# Editing a minibinder against a LytTR-type domain

The starting design is a helical minibinder of 88 residues that leans on its target with two helices. That target is an HTH LytTR-type domain-containing protein from an unclassified Flavihumibacter.

Target sequence: MSTPYYFYRNNGFLMQMHIDVIALLEVNKNYVRFFTKHGQVDIRTTLENALAQLPKNHFIQVHRSYAVPFNQIDRIGKDSLFIFADPNLEIPISRKYYKELLKHIKIIGPDLLEPDQTDENIEL

Starting design: HRLAAANLSPGEREAVIAEIRRRIDKFFDFTLERVRAQGGLTEFDLDQIAFNYPLSLYFAREYGLEPEGAEIFDRYAERFFEQVARDQ

Predicted complex (target, then binder):
Amino acid sequence: MSTPYYFYRNNGFLMQMHIDVIALLEVNKNYVRFFTKHGQVDIRTTLENALAQLPKNHFIQVHRSYAVPFNQIDRIGKDSLFIFADPNLEIPISRKYYKELLKHIKIIGPDLLEPDQTDENIEL
Amino acid sequence: HRLAAANLSPGEREAVIAEIRRRIDKFFDFTLERVRAQGGLTEFDLDQIAFNYPLSLYFAREYGLEPEGAEIFDRYAERFFEQVARDQ
């Protein structure tokens, strides 16, 4: 399986970054901080632009300031998720992004979200 | 540049080192539990260790304690791999 790779500008070089080495994306002012297995890389871009350049089905934005690769998601709670790379990090999930996140995951067994409610009251 | 560790009071330094250790301990406990439950070490687990090293040092670097953080991480990693080897 080939892994997509990208280059970014750093210290007068174009540096290579493989997509599979990214654990977390965080907005830091005018930069997106890529937390990688080789360290943190700050790239001058918006999170929206960074995600548009990355493979569509590998990352999901969960907050205005955070995106994660799907393969890093360990647990998803109501307001936050945890990644395998660091159980000390609790990544917030904003309401705007929560519903979109659930559309992109496969859930085996009962739906753990609030059940659909109809306008009809079944008791009367 | 980072702040030197000498800018922390002795009590502050000890508290930060304890927090660095707690974070690394939690990660390795979490990882060992997963490795045991799945019946062995996988490439996925090695990747998570590789991800966690710079994340743990990022926290330590804010306080000028990156060398101490690296030493703690190395000790925990060594113990982890010894435990995995014994489990085989």
């Amino acid at each position: 399986m080939s892994t997509p790779y990208y280059f970014y500008r750093n210290n007068g070089f174009l540096m290579q970054m493989h997509i599979d080495v990214i654990a977390l994306l965080e907005v830091n002012k005018n930069y997106v901080r890529f937390f990688t297995k080789h360290g943190q890389v700050d790239i001058r871009t918006t999170l929206e632009n960074a995600l548009a350049q990355l493979p569509k089905n590998h990352f999901i934005q969960v907050h205005r300031s955070y995106a994660v690769p799907f393969n890093q998601i360990d647990r998803i709670g109501k307001d936050s998720l945890f990644i395998f790379a660091d159980p000390n990090l609790e990544i917030p999930i904003s309401r705007k992004y929560y519903k979109e996140l659930l559309k992109h995951i496969k859930i085996i067994g009962p739906d753990l979200l609030e059940p659909d409610q109809t306008d009809e009251n079944i008791e009367l | 540049h980072r702040l030197a560790a000498a800018n922390l009071s002795p009590g502050e330094r000890e508290a930060v080192i304890a927090e660095i250790r707690r974070r690394i301990d939690k990660f390795f406990d979490f990882t060992l539990e997963r490795v045991r439950a799945q019946g062995g070490l996988t490439e996925f687990d090695l990747d998570q260790i590789a991800f966690n090293y710079p994340l743990s040092l990022y926290f330590a670097r804010e306080y000028g304690l990156e060398p101490e953080g690296a030493e703690i991480f190395d000790r925990y990693a060594e113990r982890f791999f010894e435990q995995v080897a014994r489990d085989q």

The binder's first helix lies along the target loop running from Phe84 to Asn88. Its second helix crosses strand residues Arg33, Phe35 and Gln40, and pairs binder Asp47 with target Lys37 in a salt bridge.

All structures and binding outcomes here come from computation, and none is measured. Each trial edits the template, meaning the best design so far. Edited positions always belong to the binder.

## Trial 1: p.Pro54Val+p.Leu55Phe

In the second helix, Pro54 rests against target Lys37 and Gly39, with a backbone hydrogen bond to Gln40. Leu55 touches target Phe35 and Ala85.

The pair is predicted to strengthen binding and becomes the template. Val54 keeps the Lys37 and Gly39 contacts without the hydrogen bond, while Phe55 extends to target Ala23, Leu24, Ile83, Asp86 and Leu89. The ring probably fills this largely hydrophobic pocket better, though removing a proline may also steady the helix.

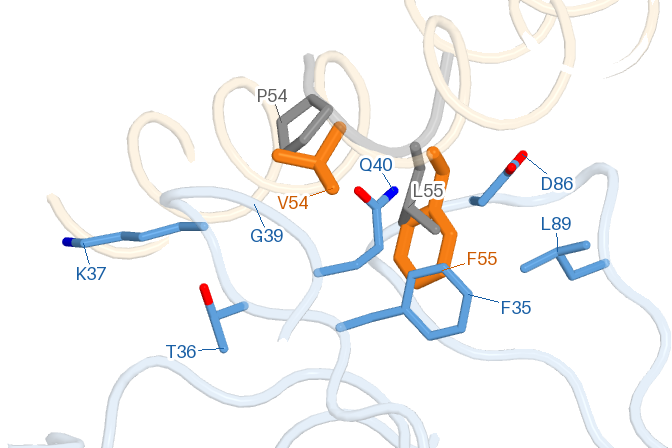
p.Pro54Val+p.Leu55Phe near target Phe35, Lys37, Gly39 and Leu89, with old side chains gray, new ones orange and target residues blue. Throughout, dashed lines are the polar contacts of just the one model drawn; the text goes by what most predictions agree on, which may be fewer bonds.

## Trial 2: p.Lys26Trp+p.Phe51Pro

Lys26, in the first helix, touches target Pro87. Phe51, in the second, spreads across target Val21, Ile22, Ala23, Thr36, Lys37, Gln72 and Ala85.

This variant is a far poorer predicted binder, with no reliable docked structure. Proline lacks the backbone NH that a helix needs and may distort the middle of the interface, but the bulky tryptophan could contribute too.

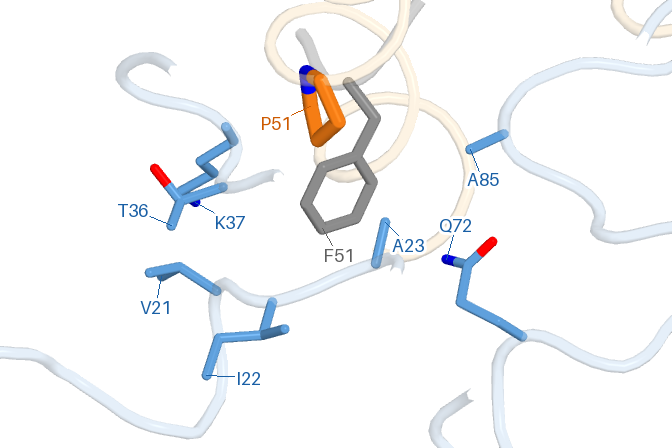
p.Phe51Pro, overlaid on the template's pose, near target Val21, Ala23, Lys37 and Ala85.

## Trial 3: p.Arg23His+p.Phe44Leu+p.Phe55Tyr+p.Arg61Glu

Arg23 makes a backbone hydrogen bond with target Asn88, and Phe44 lies against target Phe84. Phe55 occupies the pocket, while Arg61 hydrogen-bonds to target Gln40.

Together the edits are predicted to weaken binding sharply, and the binder's placement becomes uncertain. Tyrosine's hydroxyl may fit the pocket badly, although four simultaneous changes leave the cause open.

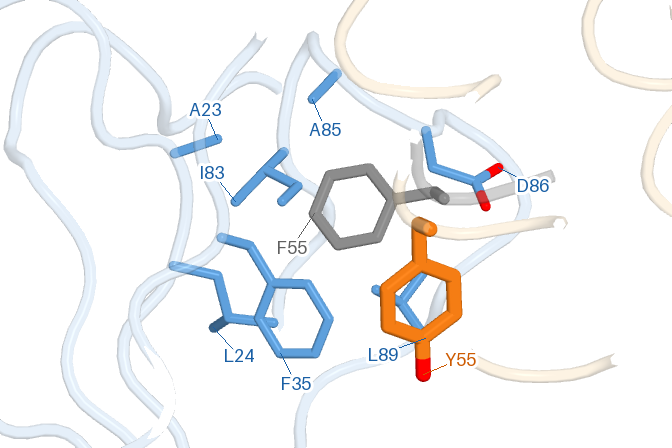
p.Phe55Tyr among target Leu24, Phe35, Ile83 and Leu89.

## Trial 4: p.Phe30Lys+p.Gln48Leu+p.Phe51Asp+p.Phe55Val

Phe30 contacts target Phe84 and Pro87, and Gln48 touches Phe84 while hydrogen-bonding to target Gln72. Phe51 and Phe55 flank target Ala23 and Ala85.

The result is a much poorer predicted binder that cannot be docked with confidence. Three rings and a hydrogen-bonding amide go at once, plausibly removing too much of the interface.

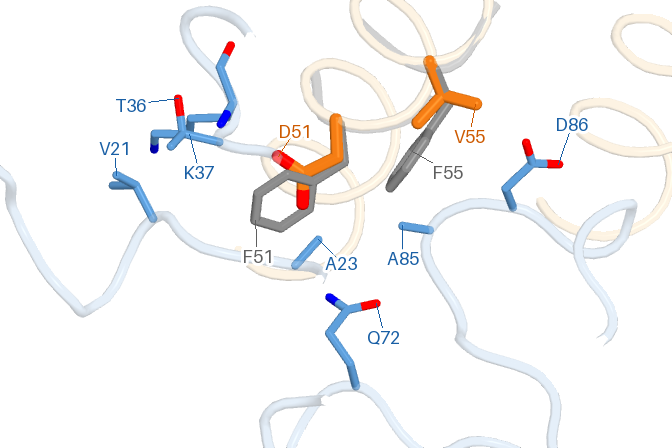
p.Phe51Asp+p.Phe55Val, overlaid on the template's pose, near target Ala23, Lys37, Ala85 and Asp86.

## Trial 5: p.Arg34Trp+p.Tyr58Gln

Arg34, in the first helix, only grazes target Phe84. Tyr58, in the second, lies over target Arg33, Phe35 and Gln40 and hydrogen-bonds to Arg33.

These edits are predicted to weaken binding greatly, leaving no trustworthy complex. Tryptophan might crowd Phe84, or glutamine might suit the strand surface poorly; this trial cannot separate the two.

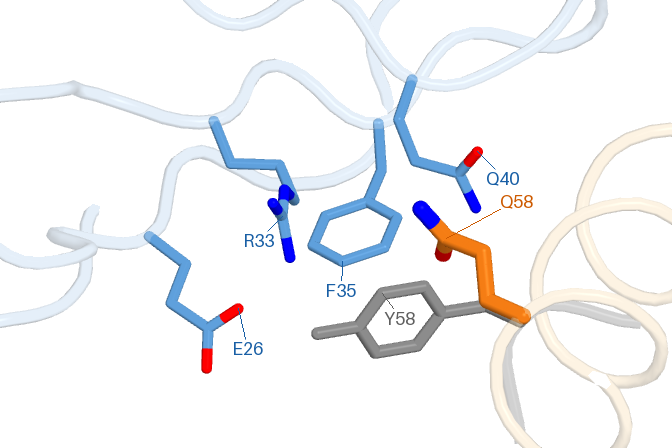
p.Tyr58Gln, overlaid on the template's pose, beside target Arg33, Phe35 and Gln40.

## Trial 6: p.Phe51Leu+p.Tyr58Ser

Two aromatics in the second helix shrink: Phe51, which spans the patch around target Ala23, and Tyr58, the partner of target Arg33.

Predicted binding is about the same, so the template stays. Leu51 retains target Ala23, Thr36, Lys37 and Ala85, and Ser58 hydrogen-bonds to target Gln40. Binder Ala50 loses touch with Lys37. Neither ring appears essential, which casts some suspicion on Trp34 in trial 5.

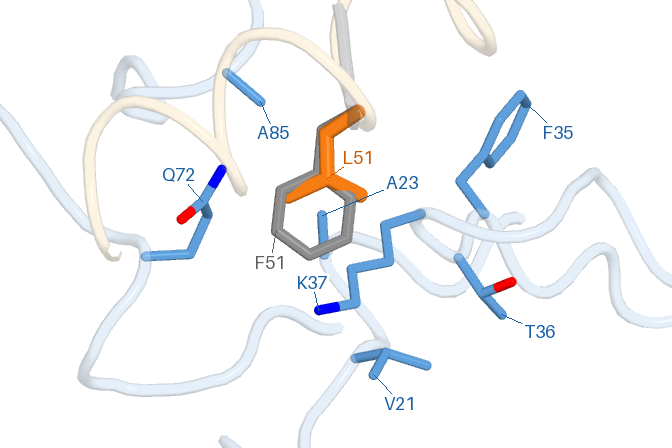
p.Phe51Leu beside target Ala23, Thr36, Lys37 and Ala85.

## Trial 7: p.Asn52Lys+p.Phe55Tyr

Asn52 hydrogen-bonds to the backbone of target Ala85, a residue that Phe55 also touches from within the pocket.

A far poorer predicted binder results, without a dependable pose. Tyr55 has now appeared in two steep declines, consistent with an ill-placed hydroxyl. However, long, charged lysine may also be unable to reproduce asparagine's short link to the backbone.

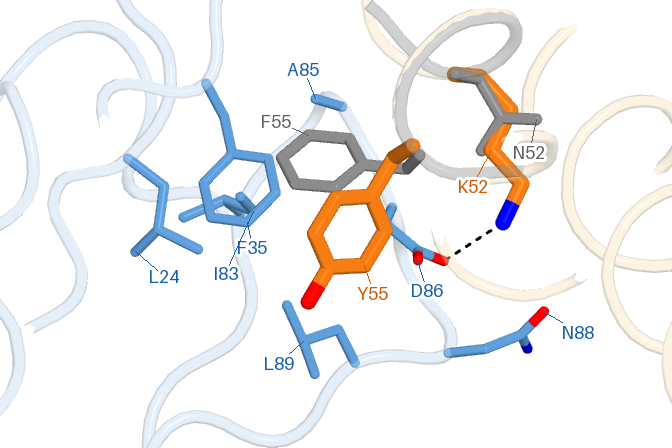
p.Asn52Lys+p.Phe55Tyr near target Phe35, Ala85, Asp86 and Leu89.

## Trial 8: p.Phe27Trp+p.Phe30Val

Both phenylalanines face the target loop from the first helix, Phe27 meeting Ala85 and Pro87, and Phe30 meeting Phe84 and Pro87.

The combination is predicted to weaken binding severely. Trp27 still touches Pro87 and gains hydrogen bonds to the backbone of target Phe84 and Ala85. Val30 makes no lasting contact, and binder Lys26 comes away from Pro87. The larger ring may shift the helix against the loop, and the new hydrogen bonds do not rescue the pair.

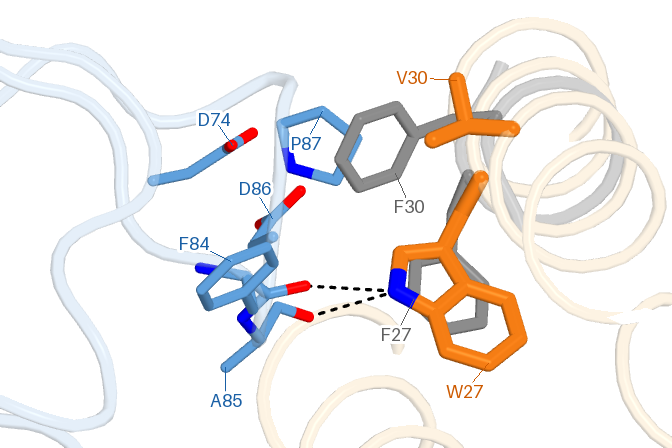
p.Phe27Trp+p.Phe30Val against target Phe84, Ala85 and Pro87.

## Trial 9: p.Ile49Val+p.Tyr58His

Ile49, in the second helix, has no persistent target contact. Tyr58 covers target Arg33, Phe35 and Gln40, hydrogen-bonding to Arg33.

This variant is a better predicted binder and takes over as the template. His58 covers the same residues but hydrogen-bonds to Gln40 instead. A compact, polar ring may suit this partly polar surface. Val49 stays off the target, though an indirect effect remains possible.

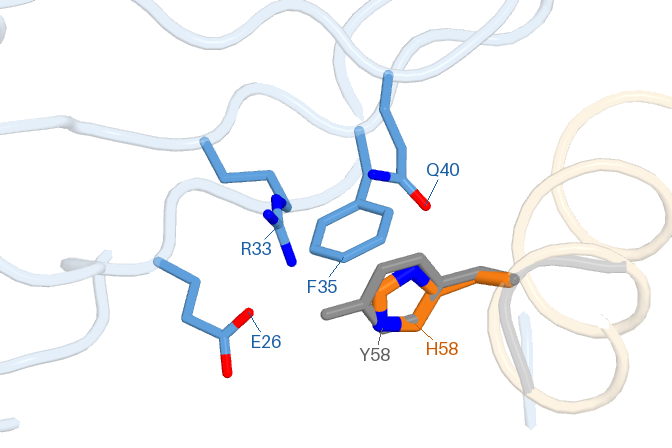
p.Tyr58His beside target Arg33, Phe35 and Gln40.

## Trial 10: p.Gly69Ala+p.Arg79Glu

Gly69 and Arg79 sit in the third helix, and neither holds a contact with the target.

The edits leave predicted binding essentially unchanged and are not kept. Both new residues remain off the interface, which probably explains the tolerance. Binder Arg61 loses its hydrogen bond to target Gln40 at no evident cost.

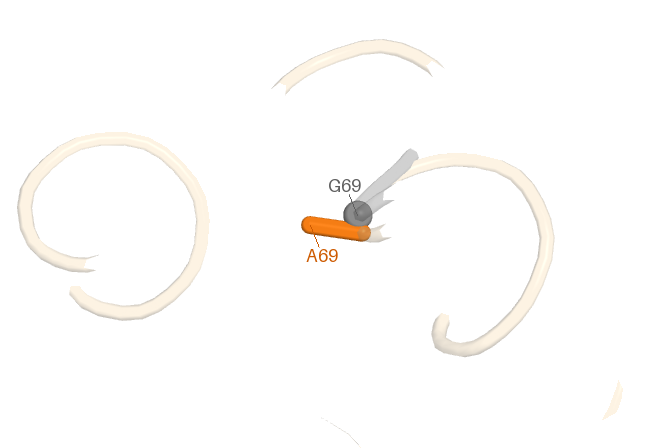
p.Gly69Ala, with no target residue near enough to draw.

## Trial 11: p.Ala50Asp+p.Phe51Leu

Ala50 touches target Lys37, as does its neighbour Phe51, which also reaches target Val21, Ile22 and Gln72.

As a predicted binder, the variant is on a par with the template, which stays. Asp50 rests against Lys37 without forming a salt bridge, and binder Arg61 again releases Gln40. Leu51 holds target Ala23, Thr36, Lys37 and Ala85, suggesting that the ring's outer contacts are dispensable.

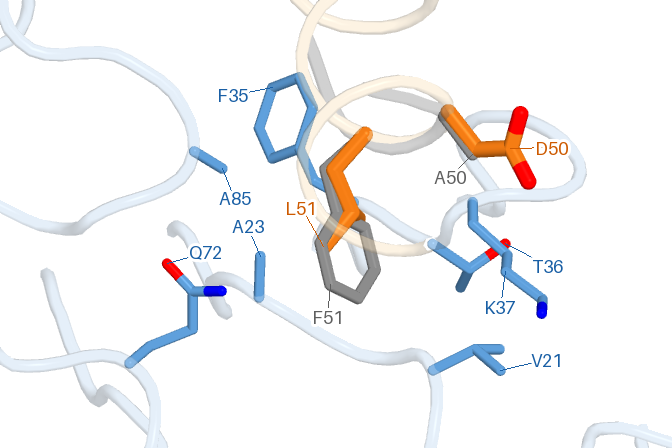
p.Ala50Asp+p.Phe51Leu near target Ala23, Thr36, Lys37 and Ala85.

## Trial 12: p.Phe27Tyr+p.Phe30Met+p.Arg34Ile+p.Gln48Pro

Phe27 touches target Ala85 and Pro87, while Phe30 meets target Asp74, Phe84 and Pro87. Arg34 and Gln48 both contact Phe84, and Gln48 hydrogen-bonds to target Gln72.

The set is predicted to weaken binding drastically, and no convincing pose emerges. Proline could disrupt the second helix just as the other edits reshape the surface facing the loop, so no single edit can be blamed.

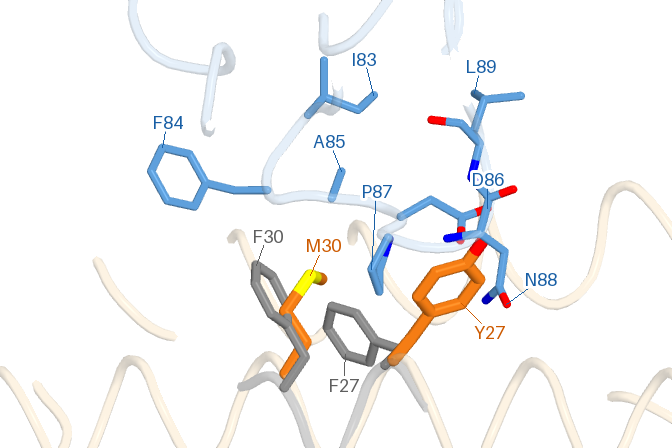
p.Phe27Tyr+p.Phe30Met, overlaid on the template's pose, by target Phe84, Ala85 and Pro87.

## Trial 13: p.Arg23Lys+p.Phe55Asp

Arg23 lies against target Asn88, with a backbone hydrogen bond. Phe55 sits in the pocket, with target Asp86 among its neighbours.

The variant is a much poorer predicted binder, and its position is unresolved. Lysine preserves the charge at 23, making Asp55 the likelier cause: it would put a short, negative side chain among hydrophobic residues and near another acid.

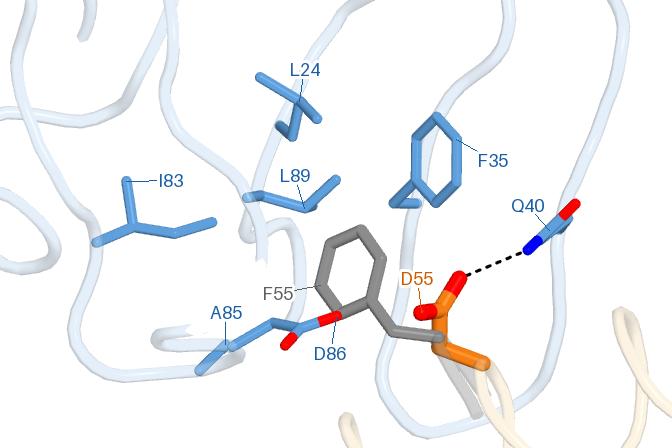
p.Phe55Asp among target Leu24, Phe35, Asp86 and Leu89.

## Trial 14: p.Gln48Asn+p.Ala50Asp+p.Phe51Leu+p.Tyr53Arg

All four sites are in the second helix. Gln48 contacts target Gln72 and Phe84, Ala50 touches target Lys37, Phe51 covers the patch around target Ala23, and Tyr53 has no stable target contact.

These edits are predicted to strengthen binding, giving a new template. Asn48 keeps the Gln72 hydrogen bond and Phe84 contact and adds target Ala85. Asp50 and Leu51 sit as in trial 11, Arg53 stays off the target, and binder Asp47 gains packing against Lys37.

Because the edits at 50 and 51 were neutral by themselves, the gain probably involves Asn48, Arg53 or both. The shorter amide may allow a closer fit to the loop.

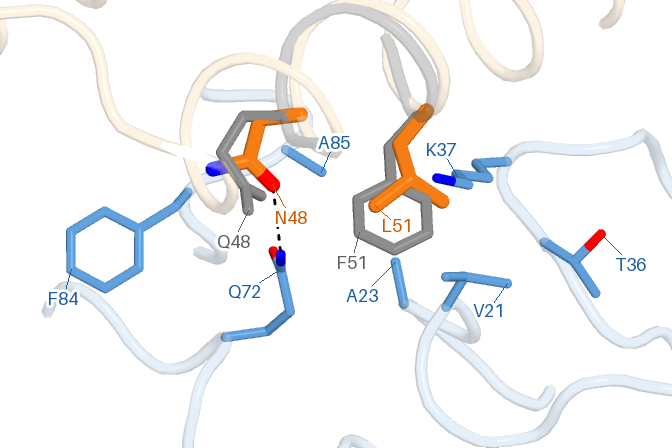
p.Gln48Asn+p.Phe51Leu near target Lys37, Gln72, Phe84 and Ala85.

## Trial 15: p.Lys26Arg+p.Phe30Ala

Lys26 and Phe30 both lean on target Pro87, and Phe30 also meets target Phe84.

Predicted binding hardly changes, and the template is retained. Arg26 keeps Pro87 but approaches the like charge of target Arg75, while Ala30 loses contact. The contacts do not explain why this costs so little. Phe30 seems expendable here, hinting that Trp27 mattered more in trial 8, albeit on a different template.

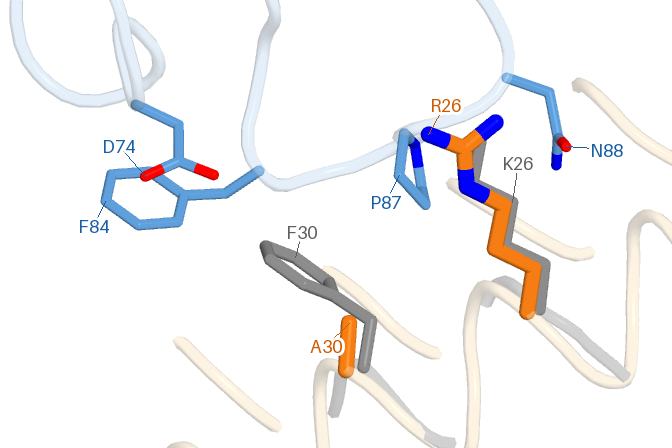
p.Lys26Arg+p.Phe30Ala near target Asp74, Phe84 and Pro87.

## Trial 16: p.Asp50Ala+p.Phe55Arg

Asp50 rests on target Lys37, and Phe55 fills the pocket lined by target Leu24, Phe35, Ile83 and Leu89.

The pair is predicted to leave binding roughly level and is not carried forward. Ala50 still touches Lys37, though binder Asp47 loses its packing there. Arg55 lies along Leu24 and Phe35 and forms a salt bridge with target Asp86. Its long carbon chain and favorable charge plausibly compensate for the missing ring.

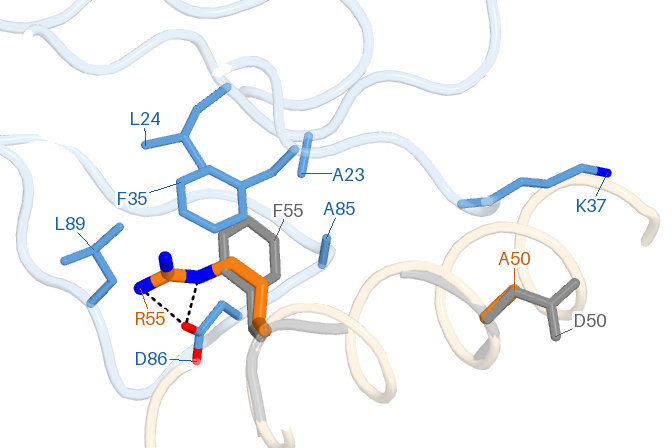
p.Asp50Ala+p.Phe55Arg near target Leu24, Phe35, Lys37 and Asp86.

## The resulting design

The best design comes from trial 14 and also carries the edits of trials 1 and 9. All eight changes lie in the second helix. It is a far better predicted binder than the start, with a confidently modelled interface.

Final sequence: HRLAAANLSPGEREAVIAEIRRRIDKFFDFTLERVRAQGGLTEFDLDNVDLNRVFSLHFAREYGLEPEGAEIFDRYAERFFEQVARDQ

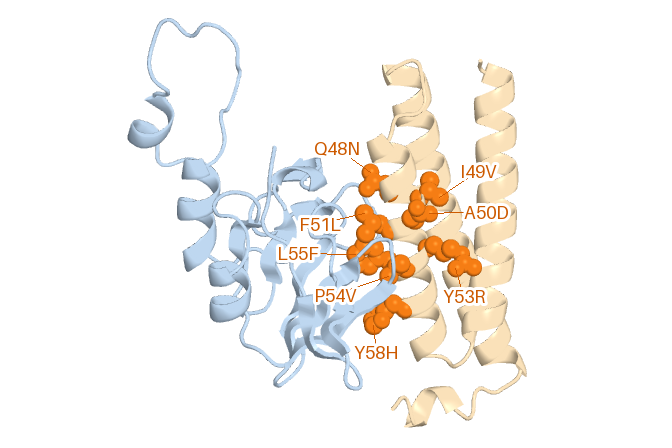
The whole final complex, with the target pale blue, the binder pale orange and side chains that differ from the start as orange spheres.

## What this target wants

The predictions favor a second helix that fills the pocket around target Leu24, Phe35 and Leu89 from position 55. Phenylalanine serves well, and arginine, reaching target Asp86, appears comparable. Leucine or phenylalanine suits 51, beside target Ala23 and Ala85, and the best design has valine at 54, against target Lys37 and Gly39.

Around this core, the favored design uses compact polar side chains: Asp47 for target Lys37, Asn48 for Gln72, Asn52 for the Ala85 backbone and His58 for Gln40. Binder Phe27 and Phe44 cover the target's Pro87 and Phe84, respectively, while Arg23 meets Asn88. Positions 26, 30 and 50 allow some variation.

The predictions disfavor variants with proline at 48 or 51, tyrosine, valine or aspartate at 55, aspartate at 51, lysine at 52, or a larger ring at 27. Each came with other edits, so these are cautions about combinations, with the individual causes still inferred.